# Designing a minibinder for universal stress protein F

How can a small protein hold a surface that mixes backbone hydrogen-bonding groups, greasy side chains and charges of both signs? This site on universal stress protein F from Escherichia coli poses that problem, because any polar group stripped of water needs a new partner.

Target sequence: MNRTILVPIDISDSELTQRVISHVEEEAKIDDAEVHFLTVIPSLPYYASLGLAYSAELPAMDDLKAEAKSQLEEIIKKFKLPTDRVHVHVEEGSPKDRILELAKKIPAHMIIIASHRPDITTYLLGSNAAAVVRHAECSVLVVR

Starting binder, 68 residues: NPPPRISVPGVDVDGPFLPPPGPDDEDDEAPERQYRARLPDGTYIYYLESEDEAAIEAHLRRELARAQ

Here is the predicted structure of the unmutated complex.
Amino acid sequence: MNRTILVPIDISDSELTQRVISHVEEEAKIDDAEVHFLTVIPSLPYYASLGLAYSAELPAMDDLKAEAKSQLEEIIKKFKLPTDRVHVHVEEGSPKDRILELAKKIPAHMIIIASHRPDITTYLLGSNAAAVVRHAECSVLVVR
Amino acid sequence: NPPPRISVPGVDVDGPFLPPPGPDDEDDEAPERQYRARLPDGTYIYYLESEDEAAIEAHLRRELARAQ
């Protein structure tokens, strides 16, 4: 059974994505691993917290998922991976929960996740990456 | 005797340790202990203590070569 790598992508942050490309490509070479890309879009209450509720034009969730999928598919083209080993996932909710759920389901042999580099002080991961590290049942590579 | 330590020259490896709990983790089962490796490029890799130590060291050597 080929190794399975889970790669969460924040489609809104191209700098974070750029940081993981080489790591994902190198890990996928080891034994022709299957690569599962996942993006998690926020639920509607999150969009309301950003002030979209003031516009009264909240987008339909299906439209948000379709747009997220399209953006993820464009991002995946940046990775030099065989297309028959790439799998695309779009989910709604809490990133840490969706990441851990998918990691159990496929199952993942490794998670490669980018984390924002906190500037000066951090001994801390971003909250999603920290939760993934704590609860994952596989190795986790955190790119900062 | 303390558990065997993972050691790869050029990589800073800590552990094994229990990851600290987050706010949402209070009622969860205790997680497995992990090793944390920090590469020179700032990449962190966390391995479960149950993973094969020779495989961990081999992977770290490949990652160190990539990071240089």

The binder's third strand pairs with target Val140 and Val142, its helix lies against target His23 and Glu27, and a long loop passes target Arg134. All structures and outcomes here are computed from models of the interface, not measured. Each variant is compared with its parent, the best design so far.

## The helix and the long loop

Problem: After H59R, how well does the binder bind?

Solution: About as well as before, the prediction says, so the parent stays. Binder His59 packs against target Glu27 and hydrogen-bonds to it. Arg59 instead touches target Met110 and bonds to Ser139, but approaches the target's positive Arg3. The gains and costs may cancel.

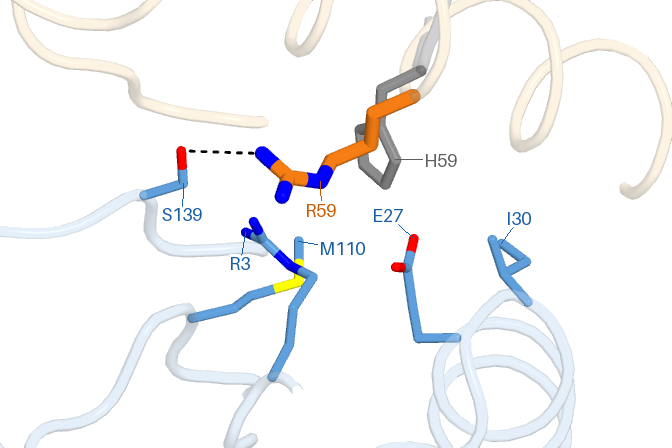
H59R near target Arg3, Glu27, Met110 and Ser139, with the old side chain gray, the new one orange and target residues blue. Dashes in these pictures mark polar contacts in a single prediction; a bond that most other predictions lack is treated as absent in the text.

Problem: Where does the E29D variant land relative to the parent?

Solution: Above it in predicted binding, so Asp29 is carried forward. This binder loop residue keeps its charge and shortens by one carbon. Neither version holds a steady target contact, so the contacts do not explain the gain.

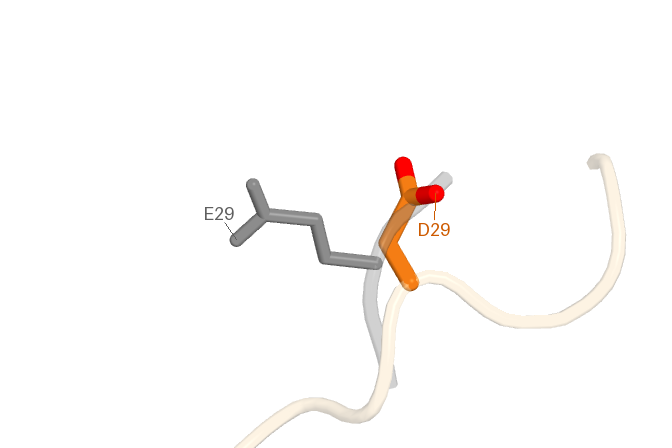
E29D, with no target residue near enough to draw.

## The strands and their surroundings

Problem: Suppose R38H is introduced. What happens to binding?

Solution: Predicted binding stays put, and the parent stands. Neither side chain on the binder's second strand steadily engages the target. Elsewhere, the loop gains contacts with target Thr122 and Tyr123 while binder Asp25 loses its bonds to target Arg134 and His135.

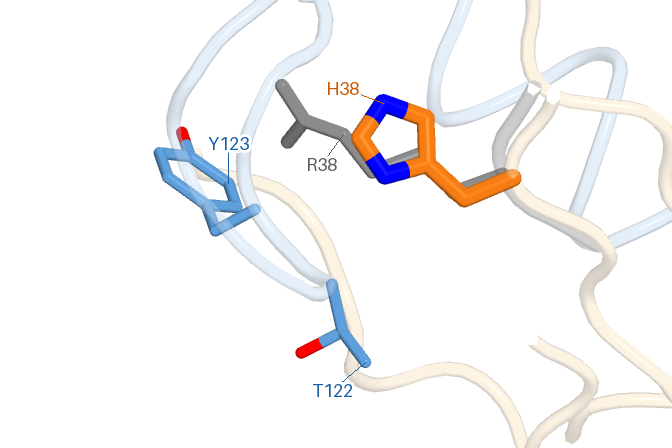
R38H with target Thr122 and Tyr123.

Problem: After Y47V, does the binder hold the target more or less avidly?

Solution: Less avidly in the model, so Tyr47 stays. Both side chains only graze target Ser139, which leaves the loss unexplained by direct contact. The large ring may support the binder's own fold around the third strand.

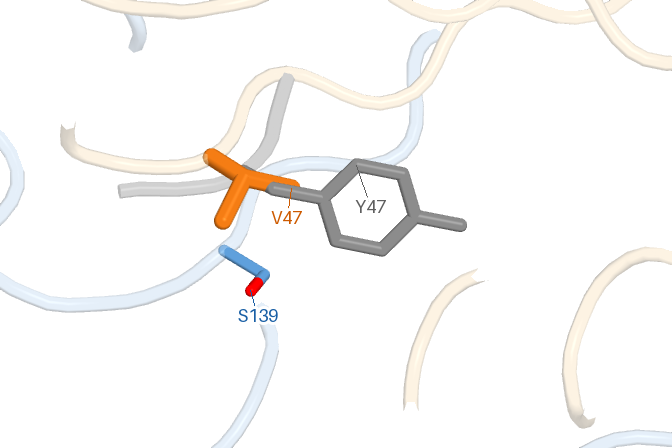
Y47V beside target Ser139.

Problem: How well does the binder bind after P31E+Y44F+Y46F?

Solution: It is expected to match the parent, which is retained. Binder Pro31 rests on target Arg134, whereas Glu31 sits near the like-charged target Glu137. Binder Phe44 trades the tyrosine's contacts with target Thr122 and Arg144 for Pro118 and Asp119. Both phenylalanines preserve the backbone pairing, which needs no side-chain hydroxyl.

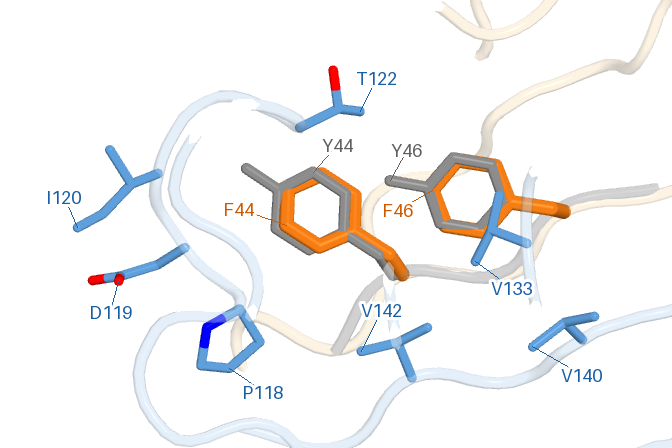
Y44F+Y46F among target Pro118, Asp119, Thr122, Val133, Val140 and Val142.

Problem: Where does D24T+Y44M+E63S land against the parent?

Solution: Far below it in the prediction, and it is discarded. In the parent, binder Asp24 brushes target Lys96, binder Tyr44 lies against target Thr122 and Arg144, and binder Glu63 neighbors target Glu27. The variant cannot be placed reliably on the target, and no single mutation can be blamed.

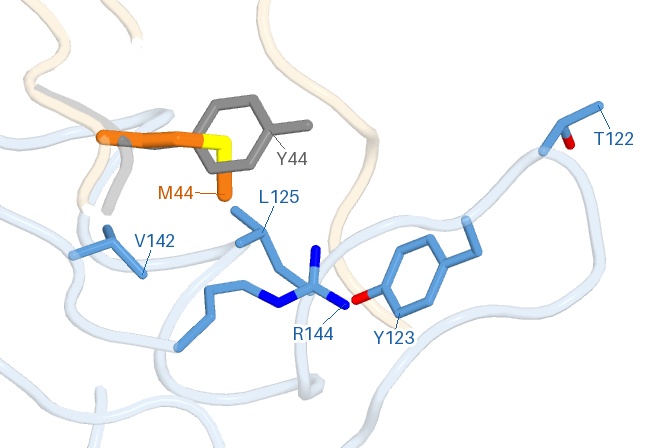
Y44M with target Thr122, Val142 and Arg144.

Problem: What happens to binding if L48D goes in?

Solution: Predicted binding falls sharply, so Leu48 stays. This leucine on the binder's third strand nestles against target Glu137 and Cys138, while the variant has no trustworthy docking arrangement. Aspartate plausibly both removes nonpolar packing and brings negative charge beside a glutamate.

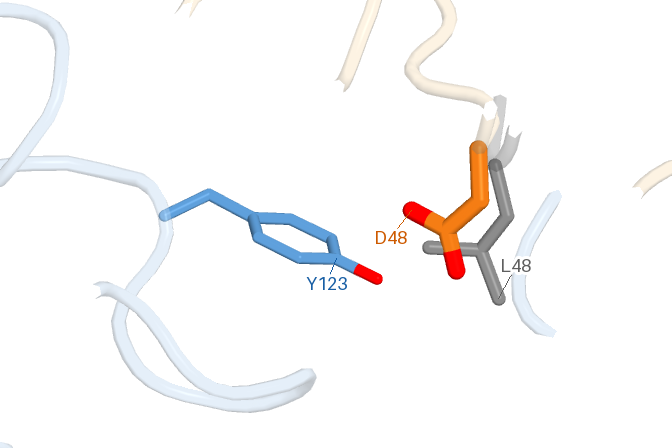
L48D with target Tyr123, the old binder overlaid on the new pose.

Problem: With P31A+Y44E+Y46F, is binding more or less avid?

Solution: More avid, by prediction, and all three mutations enter the parent. Binder Glu44 forms a salt bridge with target Arg144, where tyrosine packed, and keeps its backbone bond to target Val142. Binder Ala31 still touches target Arg134, and binder Phe46 still covers target Val133 and Val142. The charge pair is a likely contributor, though this variant cannot isolate it.

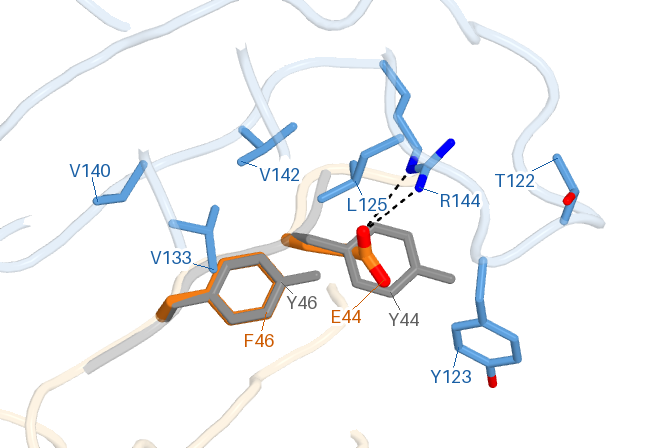
Y44E+Y46F with target Val133, Val140, Val142 and Arg144.

## The loop beside target Arg134

Problem: After D25Y, how well does the binder bind?

Solution: Its computed binding is about the same, so the parent is unchanged. Binder Asp25 hydrogen-bonds to target His135, whereas tyrosine finds no lasting partner. Binder Asp28 picks up a bond to that histidine, perhaps compensating.

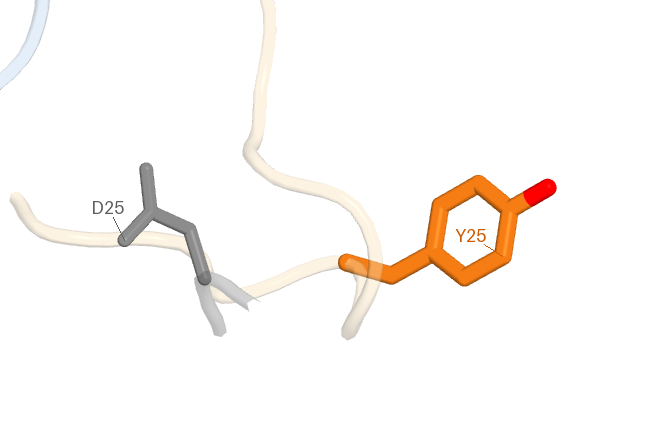
D25Y, the old binder overlaid on the new pose, with no target residue near enough to draw.

Problem: Where does P20M stand relative to the parent?

Solution: On par in the model, and it is not kept. Binder Pro20 only skims target Arg134. Met20 bonds to that arginine through its backbone, but binder Pro19 loses the equivalent bond, suggesting an even exchange.

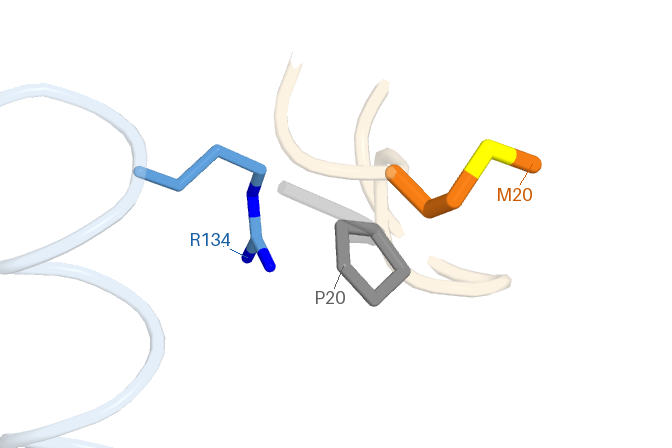
P20M beside target Arg134.

## The paired strand and its flanks

Problem: Suppose D27W+I45Y+H59N is introduced. How does binding respond?

Solution: It is predicted to decrease, so the parent remains. Binder Trp27 leans on target Arg134 and His135, where aspartate made scant contact. Binder Tyr45 keeps isoleucine's contact with target Leu141 and adds Met110 and Ser139. Binder Asn59, however, loses histidine's hold on target Glu27. The effects cannot be separated, but added packing evidently guarantees nothing.

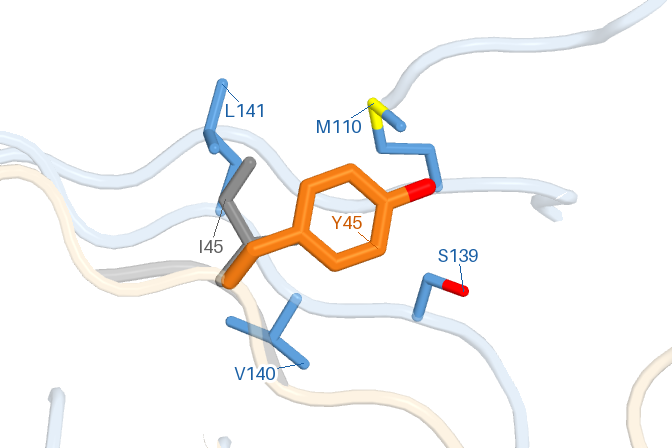
I45Y with target Met110, Ser139, Val140 and Leu141.

Problem: After D25S+G42F+L48Y, does the binder bind more or less avidly?

Solution: Far less avidly, the model suggests, and the variant is dropped. No dependable complex emerges. In the parent, binder Asp25 bonds to target His135, binder Gly42 grazes target Ile120 and Arg144, and binder Leu48 meets target Glu137 and Cys138. Two new rings might crowd or distort the strand, but the cause is unresolved.

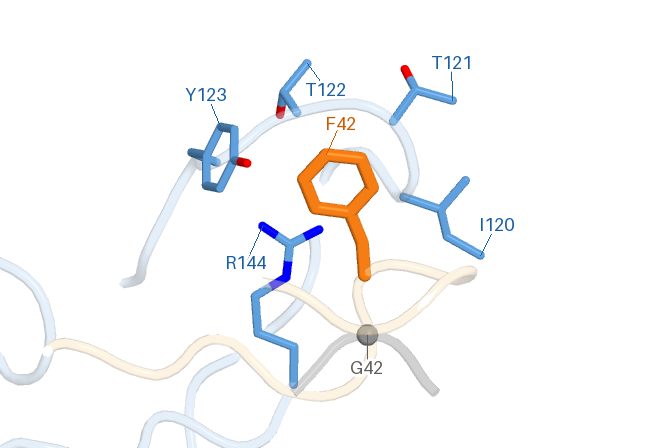
G42F near target Ile120, Thr122 and Arg144.

Problem: How well does the E51T variant bind?

Solution: About as well as the parent, by computation, and Glu51 stays. This binder loop glutamate hydrogen-bonds to target Ser139, which the shorter threonine hardly reaches. The bond seems dispensable, or is offset by new helix contacts with target Ser22 and His23.

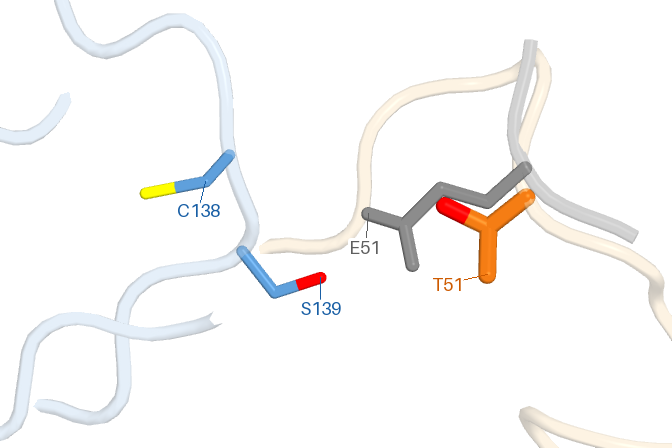
E51T beside target Cys138 and Ser139.

Problem: Where does E44Y land relative to the parent?

Solution: Below it in predicted binding, so Glu44 is retained. Binder Tyr44 keeps the backbone pairing and both hydrogen-bonds to and lies against target Arg144, but the salt bridge is gone. This reversal isolates position 44 and suggests that the arginine is better served by an opposite charge than by a neutral ring.

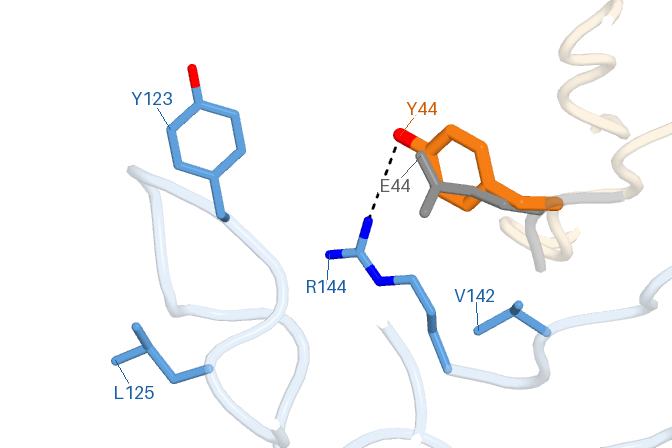
E44Y with target Tyr123, Leu125, Val142 and Arg144.

Problem: What happens to binding when A30P is introduced?

Solution: Predicted binding increases, and Pro30 is carried forward. In the binder's loop, Ala30 scarcely meets target His135, whereas proline settles against target Arg134. Proline also restricts the backbone, which may lower the cost of ordering the loop.

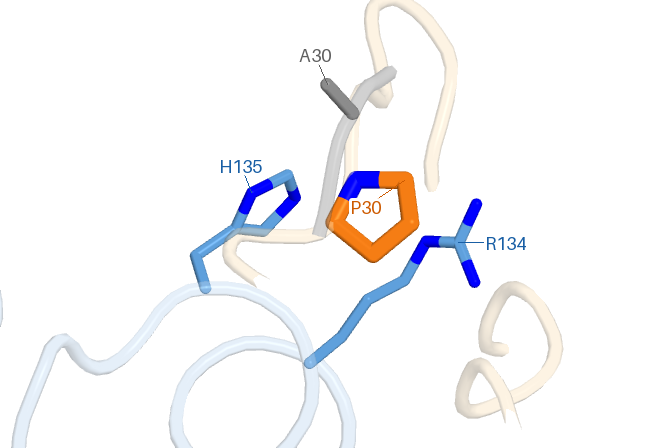
A30P beside target Arg134 and His135.

## What the target wants

The best design carries E29D+A30P+P31A+Y44E+Y46F. It is predicted to bind far better than the start, with moderate confidence in the modelled interface.

Final sequence: NPPPRISVPGVDVDGPFLPPPGPDDEDDDPAERQYRARLPDGTEIFYLESEDEAAIEAHLRRELARAQ

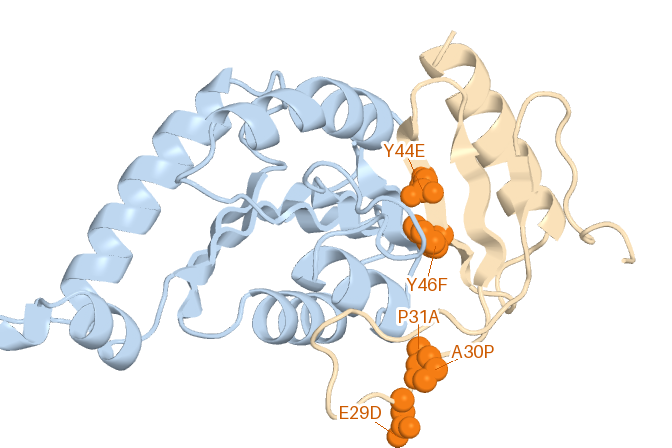
The final complex, with the target pale blue, the binder pale orange and side chains that differ from the start as orange spheres.

The predictions favor a binder strand paired with target Val140 and Val142, with glutamate at binder position 44 facing target Arg144. Nonpolar side chains complete that strand: Ile45 against target Leu141, an aromatic ring at 46 over target Val133 and Val142, and Leu48 against target Glu137 and Cys138.

In the binder's loop, they favor aspartate at 29 and proline at 30, while Asp28 engages target Arg134 and His135. On the helix, binder His59 partners target Glu27, though arginine fares similarly. Binder positions 20, 25, 38 and 51 each tolerate the single mutation tried.

The predictions argue against aspartate at binder position 48, valine at 47 and a return to tyrosine at 44. Added bulk at 42, 45 or 48 also deserves caution, although that evidence comes only from combined mutations.